Editing a nanobody against GrpE

The target is the bacterial protein GrpE: MSKKHMKGNGGEVPENSEMSGSEELVAVEPGEPDYRELLARKEEELKQSQDRLLRMAAELDNTRKRLEREKSEGIAYANEGLMKDLLPVLDNLERALEHSENEADCGSLVEGVRMTLKGFLDSLARFGCTPFESVGNAFDPNFHEAVMQEEVADYPERTVIREFQKGYTLKERLLRPAMVVVSKAAGDT

The binder, a nanobody, starts from this sequence: QVQLVESGGGLVQAGGSLRLSCAASGRASDIYLYGWFRQAPGKERESVAAILVDTGSAHYADSVKGRFTISRDNSKNTVYLQMNSLKPEDTAVYYCAAKLPRPGGGYNGEFYWGQGTQVTVSS

Structure prediction before any mutation:
Amino acid sequence: MSKKHMKGNGGEVPENSEMSGSEELVAVEPGEPDYRELLARKEEELKQSQDRLLRMAAELDNTRKRLEREKSEGIAYANEGLMKDLLPVLDNLERALEHSENEADCGSLVEGVRMTLKGFLDSLARFGCTPFESVGNAFDPNFHEAVMQEEVADYPERTVIREFQKGYTLKERLLRPAMVVVSKAAGDT
Amino acid sequence: QVQLVESGGGLVQAGGSLRLSCAASGRASDIYLYGWFRQAPGKERESVAAILVDTGSAHYADSVKGRFTISRDNSKNTVYLQMNSLKPEDTAVYYCAAKLPRPGGGYNGEFYWGQGTQVTVSS
Repeated sequence: MSKKHMKGNGGEVPENSEMSGSEELVAVEPGEPDYRELLARKEEELKQSQDRLLRMAAELDNTRKRLEREKSEGIAYANEGLMKDLLPVLDNLERALEHSENEADCGSLVEGVRMTLKGFLDSLARFGCTPFESVGNAFDPNFHEAVMQEEVADYPERTVIREFQKGYTLKERLLRPAMVVVSKAAGDT
Repeated sequence: QVQLVESGGGLVQAGGSLRLSCAASGRASDIYLYGWFRQAPGKERESVAAILVDTGSAHYADSVKGRFTISRDNSKNTVYLQMNSLKPEDTAVYYCAAKLPRPGGGYNGEFYWGQGTQVTVSS
């Protein structure tokens, strides 16, 4: 029940007591349907349903706009943690270059570069980016891109025999295939 | 869609030199790998050299290592093969090849091929 026009059937109602096909919000006289009251009730139910639909549509639109902003910001700043982790690697490379100006022996510089490379790989691994080994394995087009082929008698065919560029995965996805040389059967048979 | 045009082939005496060029057009900026291949009469096409666009790393077949050099122009749409100390067995049609990402994504696309340029090395 909802009677904005009629103090509906809510609380106290100082109405005439007698009803003979009356306009009560519910059928109080069991003798005859009041189609005018039924129509009014259905019209009010329709209006409430339409209002609720419009309100839901507005809420959906607002939610969509908010989620699009959150998605856009998430994408724009997704790399911030990685960038922060890589800054110490850059600092270490700068220090290594400064030490080369001090006539340090080549062994000390090589070790500094090796330690920096390890730090870089460790940072990538913390974000799920890791290299994979390719040489000696069977060629797999899901991980390798064959850039050259060579006839090699000592290898099974379709085996990775050299690696031009190391491949990496990001979590469960291939980020970059290894660029490799693959063996081709020498035709011994 | 990319187009590759080789030039610089010809006839040369053993021990001589030639420089092949390959000009790429169309989607040339999407190329990630260039290669030179060759095919002598009656033989299968073989890899000669390859260069990765992003690192500039170059790789060579053992038969040409030390004699041939693959390189790219800094403008990035032309690749070269400098061939020195040429031998009669280097006689072949030389093809420029390139790889681009597939339209659906990723790697292991097919090579796009040029028409080839003849190199003949006389003894």

The site is a patch of strands and loops between the target's Pro141 and Lys184. Charged residues such as Glu145 and Arg162 lie beside nonpolar ones such as Val147, Phe164, Pro177 and Met179. The nanobody meets them with its three binding loops, CDR1 to CDR3, and part of its framework.

Numbering runs sequentially along each chain, with no antibody scheme, and every residue mentioned above position 123 is the target's. All structures and outcomes here are computed, and none has been tested in the lab. Each trial edits the parent sequence, meaning the best design so far.

The first trial makes three edits in the binder's CDR3: valine in place of Lys99, phenylalanine in place of Tyr107 and valine in place of Asn108. Lys99 forms a salt bridge with the target's Glu145, Tyr107 rests on Pro177 and Met179, and Asn108 hydrogen bonds to the backbone of Pro141 and His144. When these edits are applied, predicted contact with the target weakens greatly, and the binder cannot be placed reliably. Stripping polar groups from around Glu145 may be costly, but the edits cannot be judged separately.

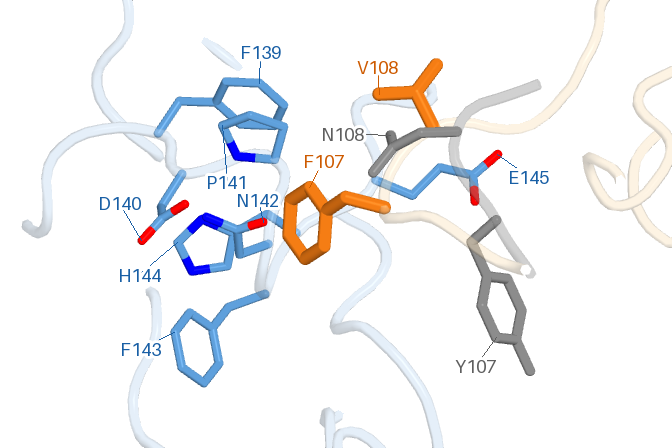
Phenylalanine at 107 and valine at 108, overlaid on the parent's pose near Pro141, His144 and Glu145, with old side chains gray, new ones orange and target residues blue. The close-ups each come from a single predicted structure, whose polar contacts are dashed; the text follows the consensus of the predictions, so the two can differ.

The next trial puts lysine in place of Leu33, a CDR1 residue that lies against the target's Val147. Built from the parent sequence, this variant is predicted to be much the weaker binder. It has no dependable pose. A charged amine probably suits this spot poorly, since Val147 offers nothing to compensate it.

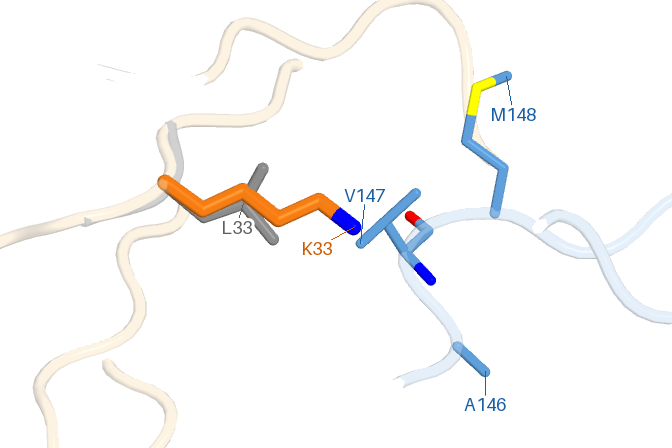
Lysine at 33, overlaid on the parent's pose near Ala146, Val147 and Met148.

Another trial combines phenylalanine in place of Leu52, methionine in place of His59 and isoleucine in place of Asn108. In CDR2, Leu52 touches the target's Gln165 and Met179, while His59 hydrogen bonds to Arg162 and leans on Phe164. Asn108 holds the target's backbone. As long as these edits are included, the binder is expected to fall far short of the parent sequence. Its position is uncertain, and either crowding at 52 or the loss of polar side chains could contribute.

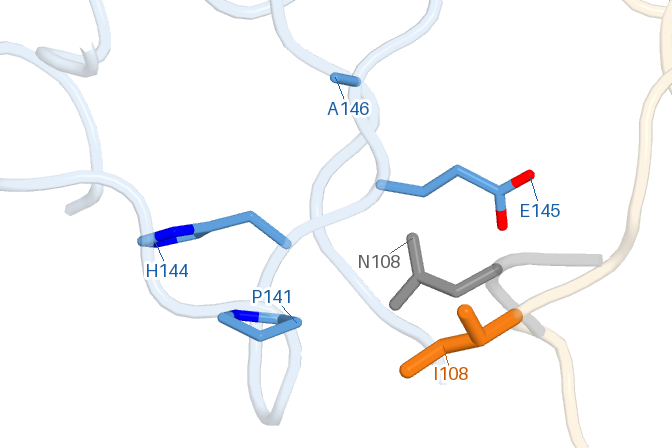
Isoleucine at 108, overlaid on the parent's pose near Pro141, His144 and Glu145.

Next come isoleucine in place of Leu52, arginine in place of Tyr107 and leucine in place of Asn108. The first two old residues both touch the target's Met179, and the third sits against Glu145. When the edits are applied, predicted contact with the target weakens. No trustworthy pose emerges. Disturbing Met179 from both CDR2 and CDR3 is one possible cause, though no edit is isolated.

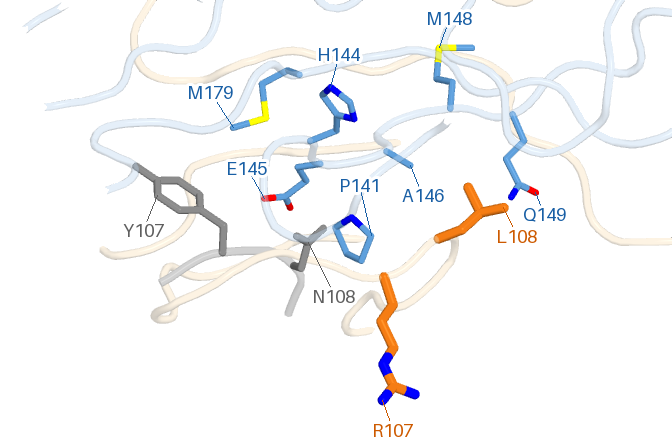
Leucine at 108 and arginine at 107, overlaid on the parent's pose near His144, Glu145 and Met179.

The following trial uses valine in place of Leu33, tryptophan in place of Lys99 and arginine in place of Tyr107. The old residues meet the target's Val147, Glu145 and the Pro177 and Met179 pair, respectively. Set against the parent sequence, this variant is the weaker predicted binder, again without a settled pose. It gives up both a salt bridge and the tyrosine ring, but the loss cannot be assigned to any one edit.

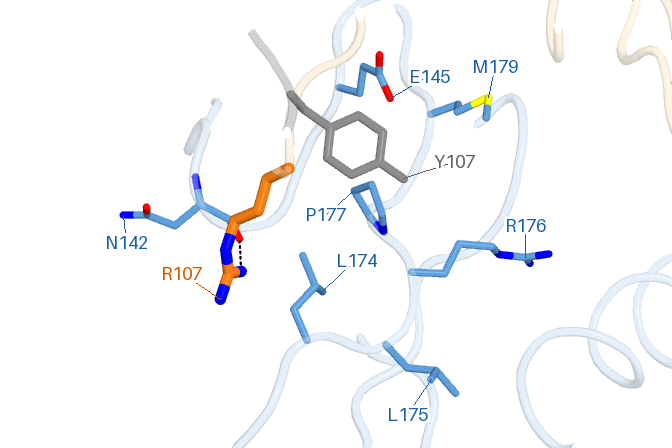
Arginine at 107, with the target's Arg176, Pro177 and Met179.

Then a trial puts tryptophan in place of Leu52, which nestles against the target's Gln165 and Met179. As long as this edit is included, the binder is predicted to underperform the parent sequence badly. With no reliable pose to inspect, the likeliest inference is that the large double ring does not fit where leucine does.

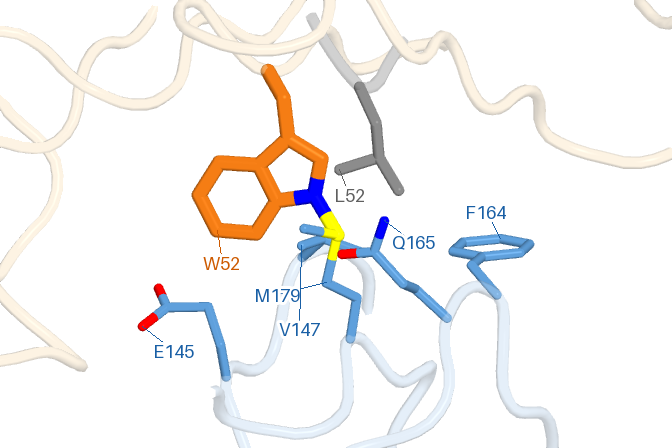
Tryptophan at 52, with the target's Phe164, Gln165 and Met179.

The next trial takes valine in place of Leu33 on its own, at the contact with the target's Val147. When this edit is applied, predicted contact with the target strengthens, and the variant becomes the parent sequence. Valine still touches Val147, so the contacts do not explain the gain. Together with the lysine result, it suggests a preference for something compact and nonpolar. It also shows that a useful edit can hide in a losing combination.

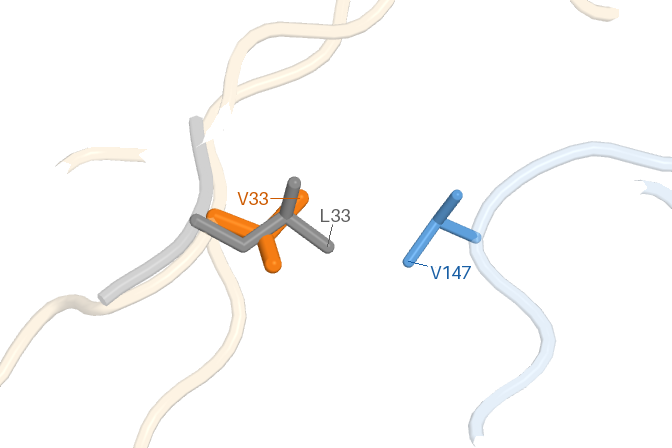
Valine at 33, with the target's Val147.

Back in CDR3, a trial puts lysine in place of Asn108, which bonds to the backbone of the target's Pro141 and His144 and, through its own backbone, to Glu145. This variant is predicted to bind neither more nor less strongly than the parent sequence, which stays. Lysine keeps only the Pro141 bond. Meanwhile the binder's Lys99 and Gly109 pick up contacts with Glu145, and Val33 reaches Met179, which may offset the losses.

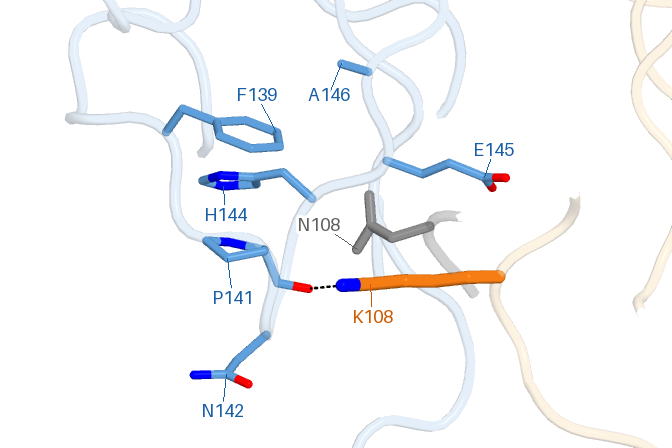
Lysine at 108, with the target's Pro141, His144 and Glu145.

Another trial puts aspartate in place of His59, which in the current parent hydrogen bonds to the target's Arg162 and touches Met148, Phe164 and Val181. As long as this edit is included, the binder is expected to outbind the parent sequence, so it is carried forward. Aspartate loses Met148 and Val181 but keeps Phe164 and forms a salt bridge with Arg162. The backbone of the binder's Asp62 also gains a hydrogen bond to Glu150. Pairing opposite charges appears to be worth more than the lost packing.

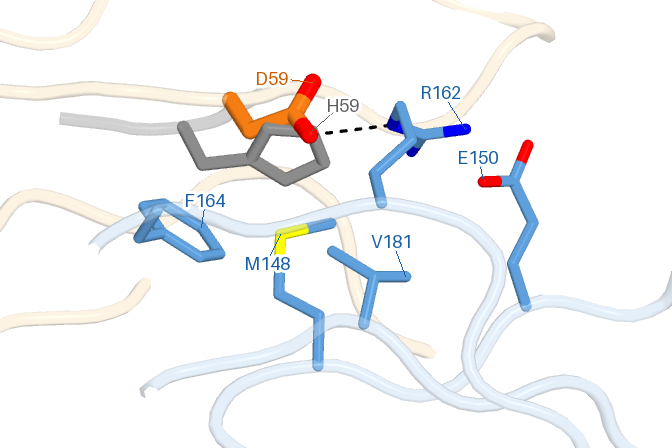
Aspartate at 59, with the target's Met148, Arg162, Phe164 and Val181.

Next is lysine in place of Arg102, a CDR3 residue with no lasting target contact. When this edit is applied, predicted contact with the target persists essentially unchanged, and the parent stays. Lysine keeps the positive charge and likewise finds no steady partner, which probably explains the indifference.

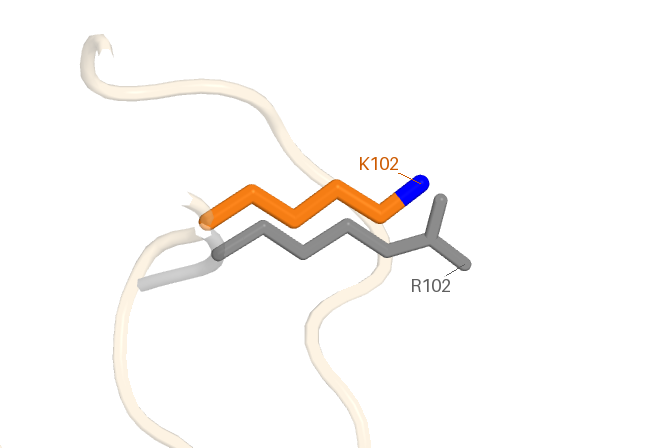
Lysine at 102, with no target residue near enough to draw.

The following trial puts tryptophan in place of Phe111, which meets the target's Val147 from CDR3. The variant is predicted to bind about as well as the parent sequence and is not adopted. Tryptophan rests on the same valine, so the larger ring seems to fit without adding anything.

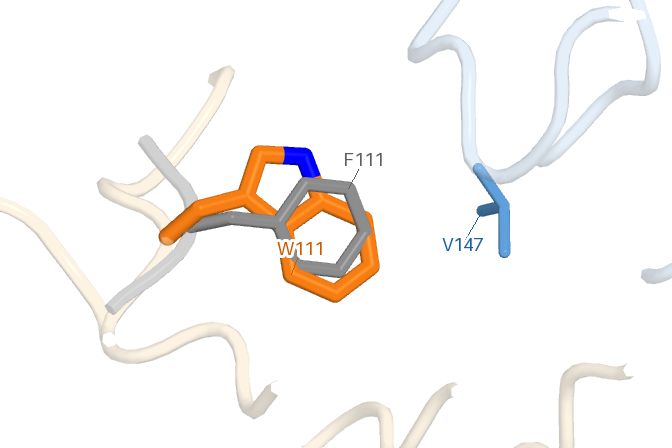
Tryptophan at 111, with the target's Val147.

Then a trial combines arginine in place of Pro101, tryptophan in place of Asn108 and tryptophan in place of Phe111. Pro101 has no regular target contact, Asn108 bonds to the target's Pro141, His144 and Glu145, and Phe111 touches Val147. As long as these edits are included, the binder is predicted to outbind the parent sequence, and all three are carried forward.

Trp108 drops the Pro141 bond, keeps those to His144 and Glu145, and extends onto Leu174 and Pro177. Arg101 finds no steady partner, and Trp111 stays on Val147. Elsewhere, the binder's Tyr107 gains Met179 but loses a bond to the Leu175 backbone, and Val33 leaves Val147. Trp108 is a plausible contributor, since its ring can both donate a hydrogen bond and cover nonpolar surface, but this trial does not isolate it.

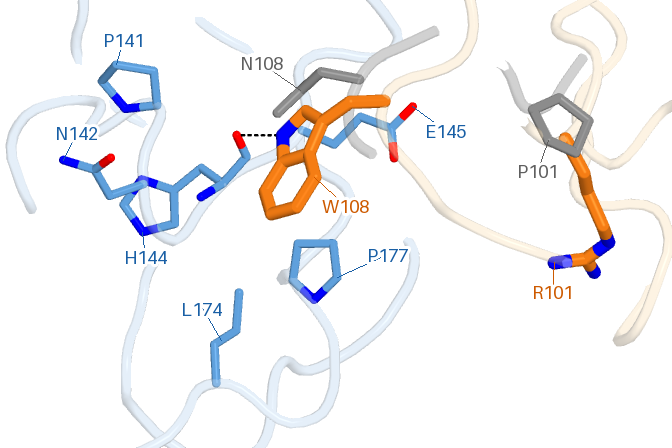
Tryptophan at 108 and arginine at 101, with the old binder overlaid on the new pose near His144, Glu145, Leu174 and Pro177.

The next trial brings phenylalanine in place of Tyr32, alanine in place of Gly56 and lysine in place of Tyr107. Tyr32, in CDR1, hydrogen bonds to the target's Glu145 and touches Met179. Gly56 makes no steady contact, and Tyr107 covers Arg176, Pro177 and Met179. When these edits are applied, predicted contact with the target weakens sharply.

Phe32, lacking the hydroxyl, keeps only Met179, and neither Ala56 nor Lys107 holds on to the target. The binder's Leu52 loses Met179, and Ser57 and Trp108 lose bonds to the target's backbone, although Lys99 gains one at Ala146. Either tyrosine edit could account for much of the decline.

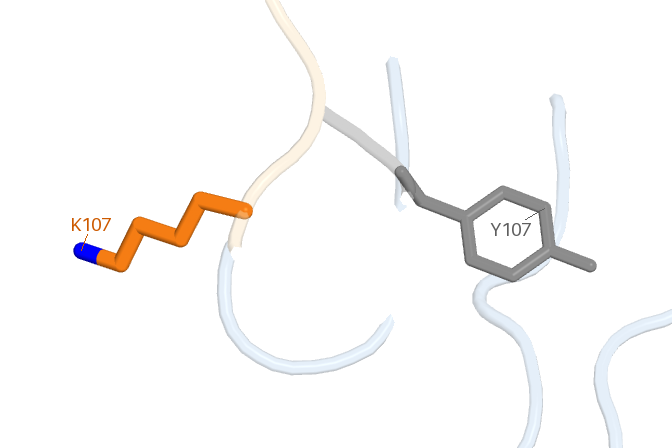
Lysine at 107, with the old binder overlaid on the new pose and no target residue near enough to draw.

Another trial puts valine in place of Tyr107, the ring over the target's Arg176, Pro177 and Met179. Compared with the parent sequence, this variant is the weaker predicted binder. Valine makes no lasting contact. The binder's Val33 picks up Met179, but Ser57 loses its bond to Phe164 and Trp108 its bond to Glu145. Valine is probably too short to span the surface that tyrosine covers.

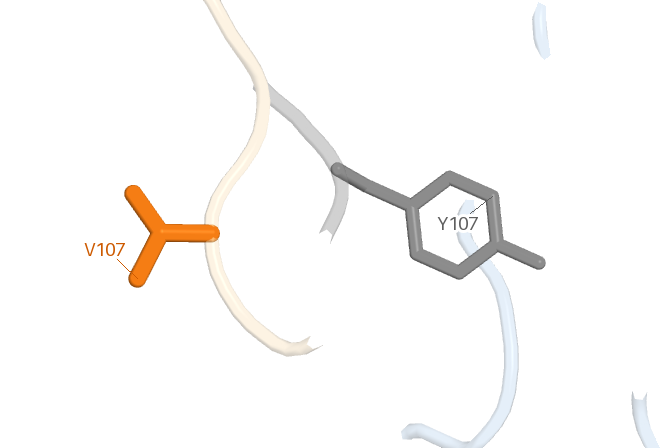
Valine at 107, with the old binder overlaid on the new pose and no target residue near enough to draw.

Next comes histidine in place of Gly109, a CDR3 residue that only grazes the target's Glu145. As long as this edit is included, the binder is expected to trail the parent sequence by a wide margin. Histidine does hydrogen bond to Glu145, and the binder's Val33 and Lys99 gain contacts. However, neighboring Trp108 loses its bonds to His144 and Glu145, and Ser57 its bond to Phe164. The loop may need glycine's small size or flexibility to seat Trp108.

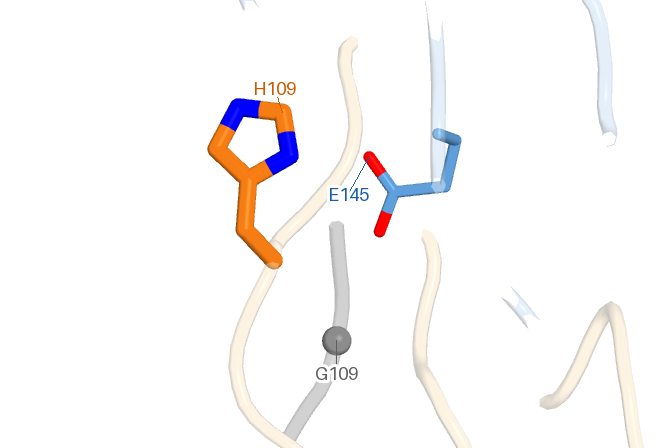
Histidine at 109, with the target's Glu145.

Then a trial puts glycine in place of Trp108, which bonds to the target's His144 and Glu145 and lies across Leu174 and Pro177. When this edit is applied, predicted contact with the target weakens. Glycine retains only the backbone bond to Glu145. The binder's Val33 regains Val147, while Ser57 loses Phe164. This single edit supports the idea that the tryptophan side chain itself contributes.

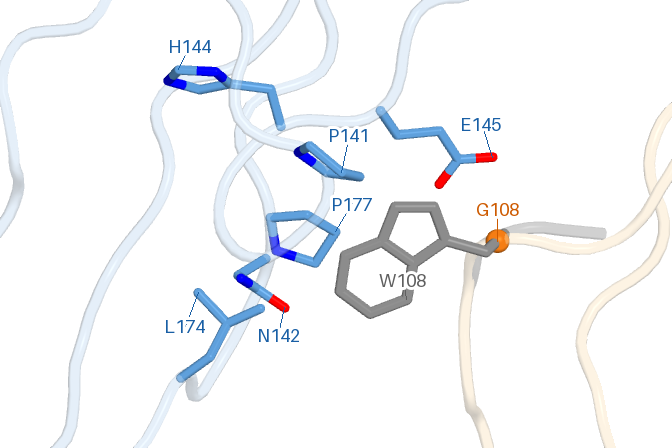
Glycine at 108, with the target's His144, Glu145, Leu174 and Pro177.

The best design overall carries Val33, Asp59, Arg101, Trp108 and Trp111. It is predicted to bind far better than the starting nanobody, with moderate confidence in the modelled interface.

Its sequence is: QVQLVESGGGLVQAGGSLRLSCAASGRASDIYVYGWFRQAPGKERESVAAILVDTGSADYADSVKGRFTISRDNSKNTVYLQMNSLKPEDTAVYYCAAKLRRPGGGYWGEWYWGQGTQVTVSS

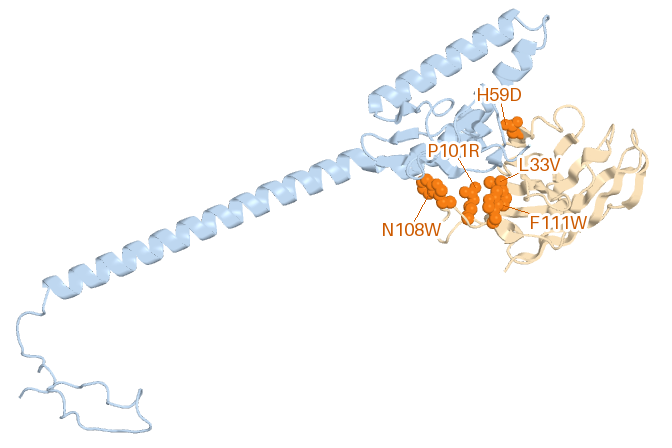
The final complex, with the target pale blue, the binder pale orange and the side chains that differ from the start as orange spheres.

Against GrpE, the predictions favor polar partners for the charged residues and well-fitted packing between them. The binder's Tyr32 and Lys99 engage the target's Glu145, though neither was edited alone, and aspartate at 59 answers Arg162. Tyrosine at 107 covers Pro177 and Met179, while tryptophan at 108 combines a bond to the His144 backbone with packing on Leu174 and Pro177. Position 52 suits leucine, position 33 a compact nonpolar residue, and position 111 either phenylalanine or tryptophan against Val147.

The predictions argue against lysine at 33, a bulky ring at 52, and short side chains at 107 or 108. They also favor keeping glycine at 109, where a new hydrogen bond comes at the expense of those next door.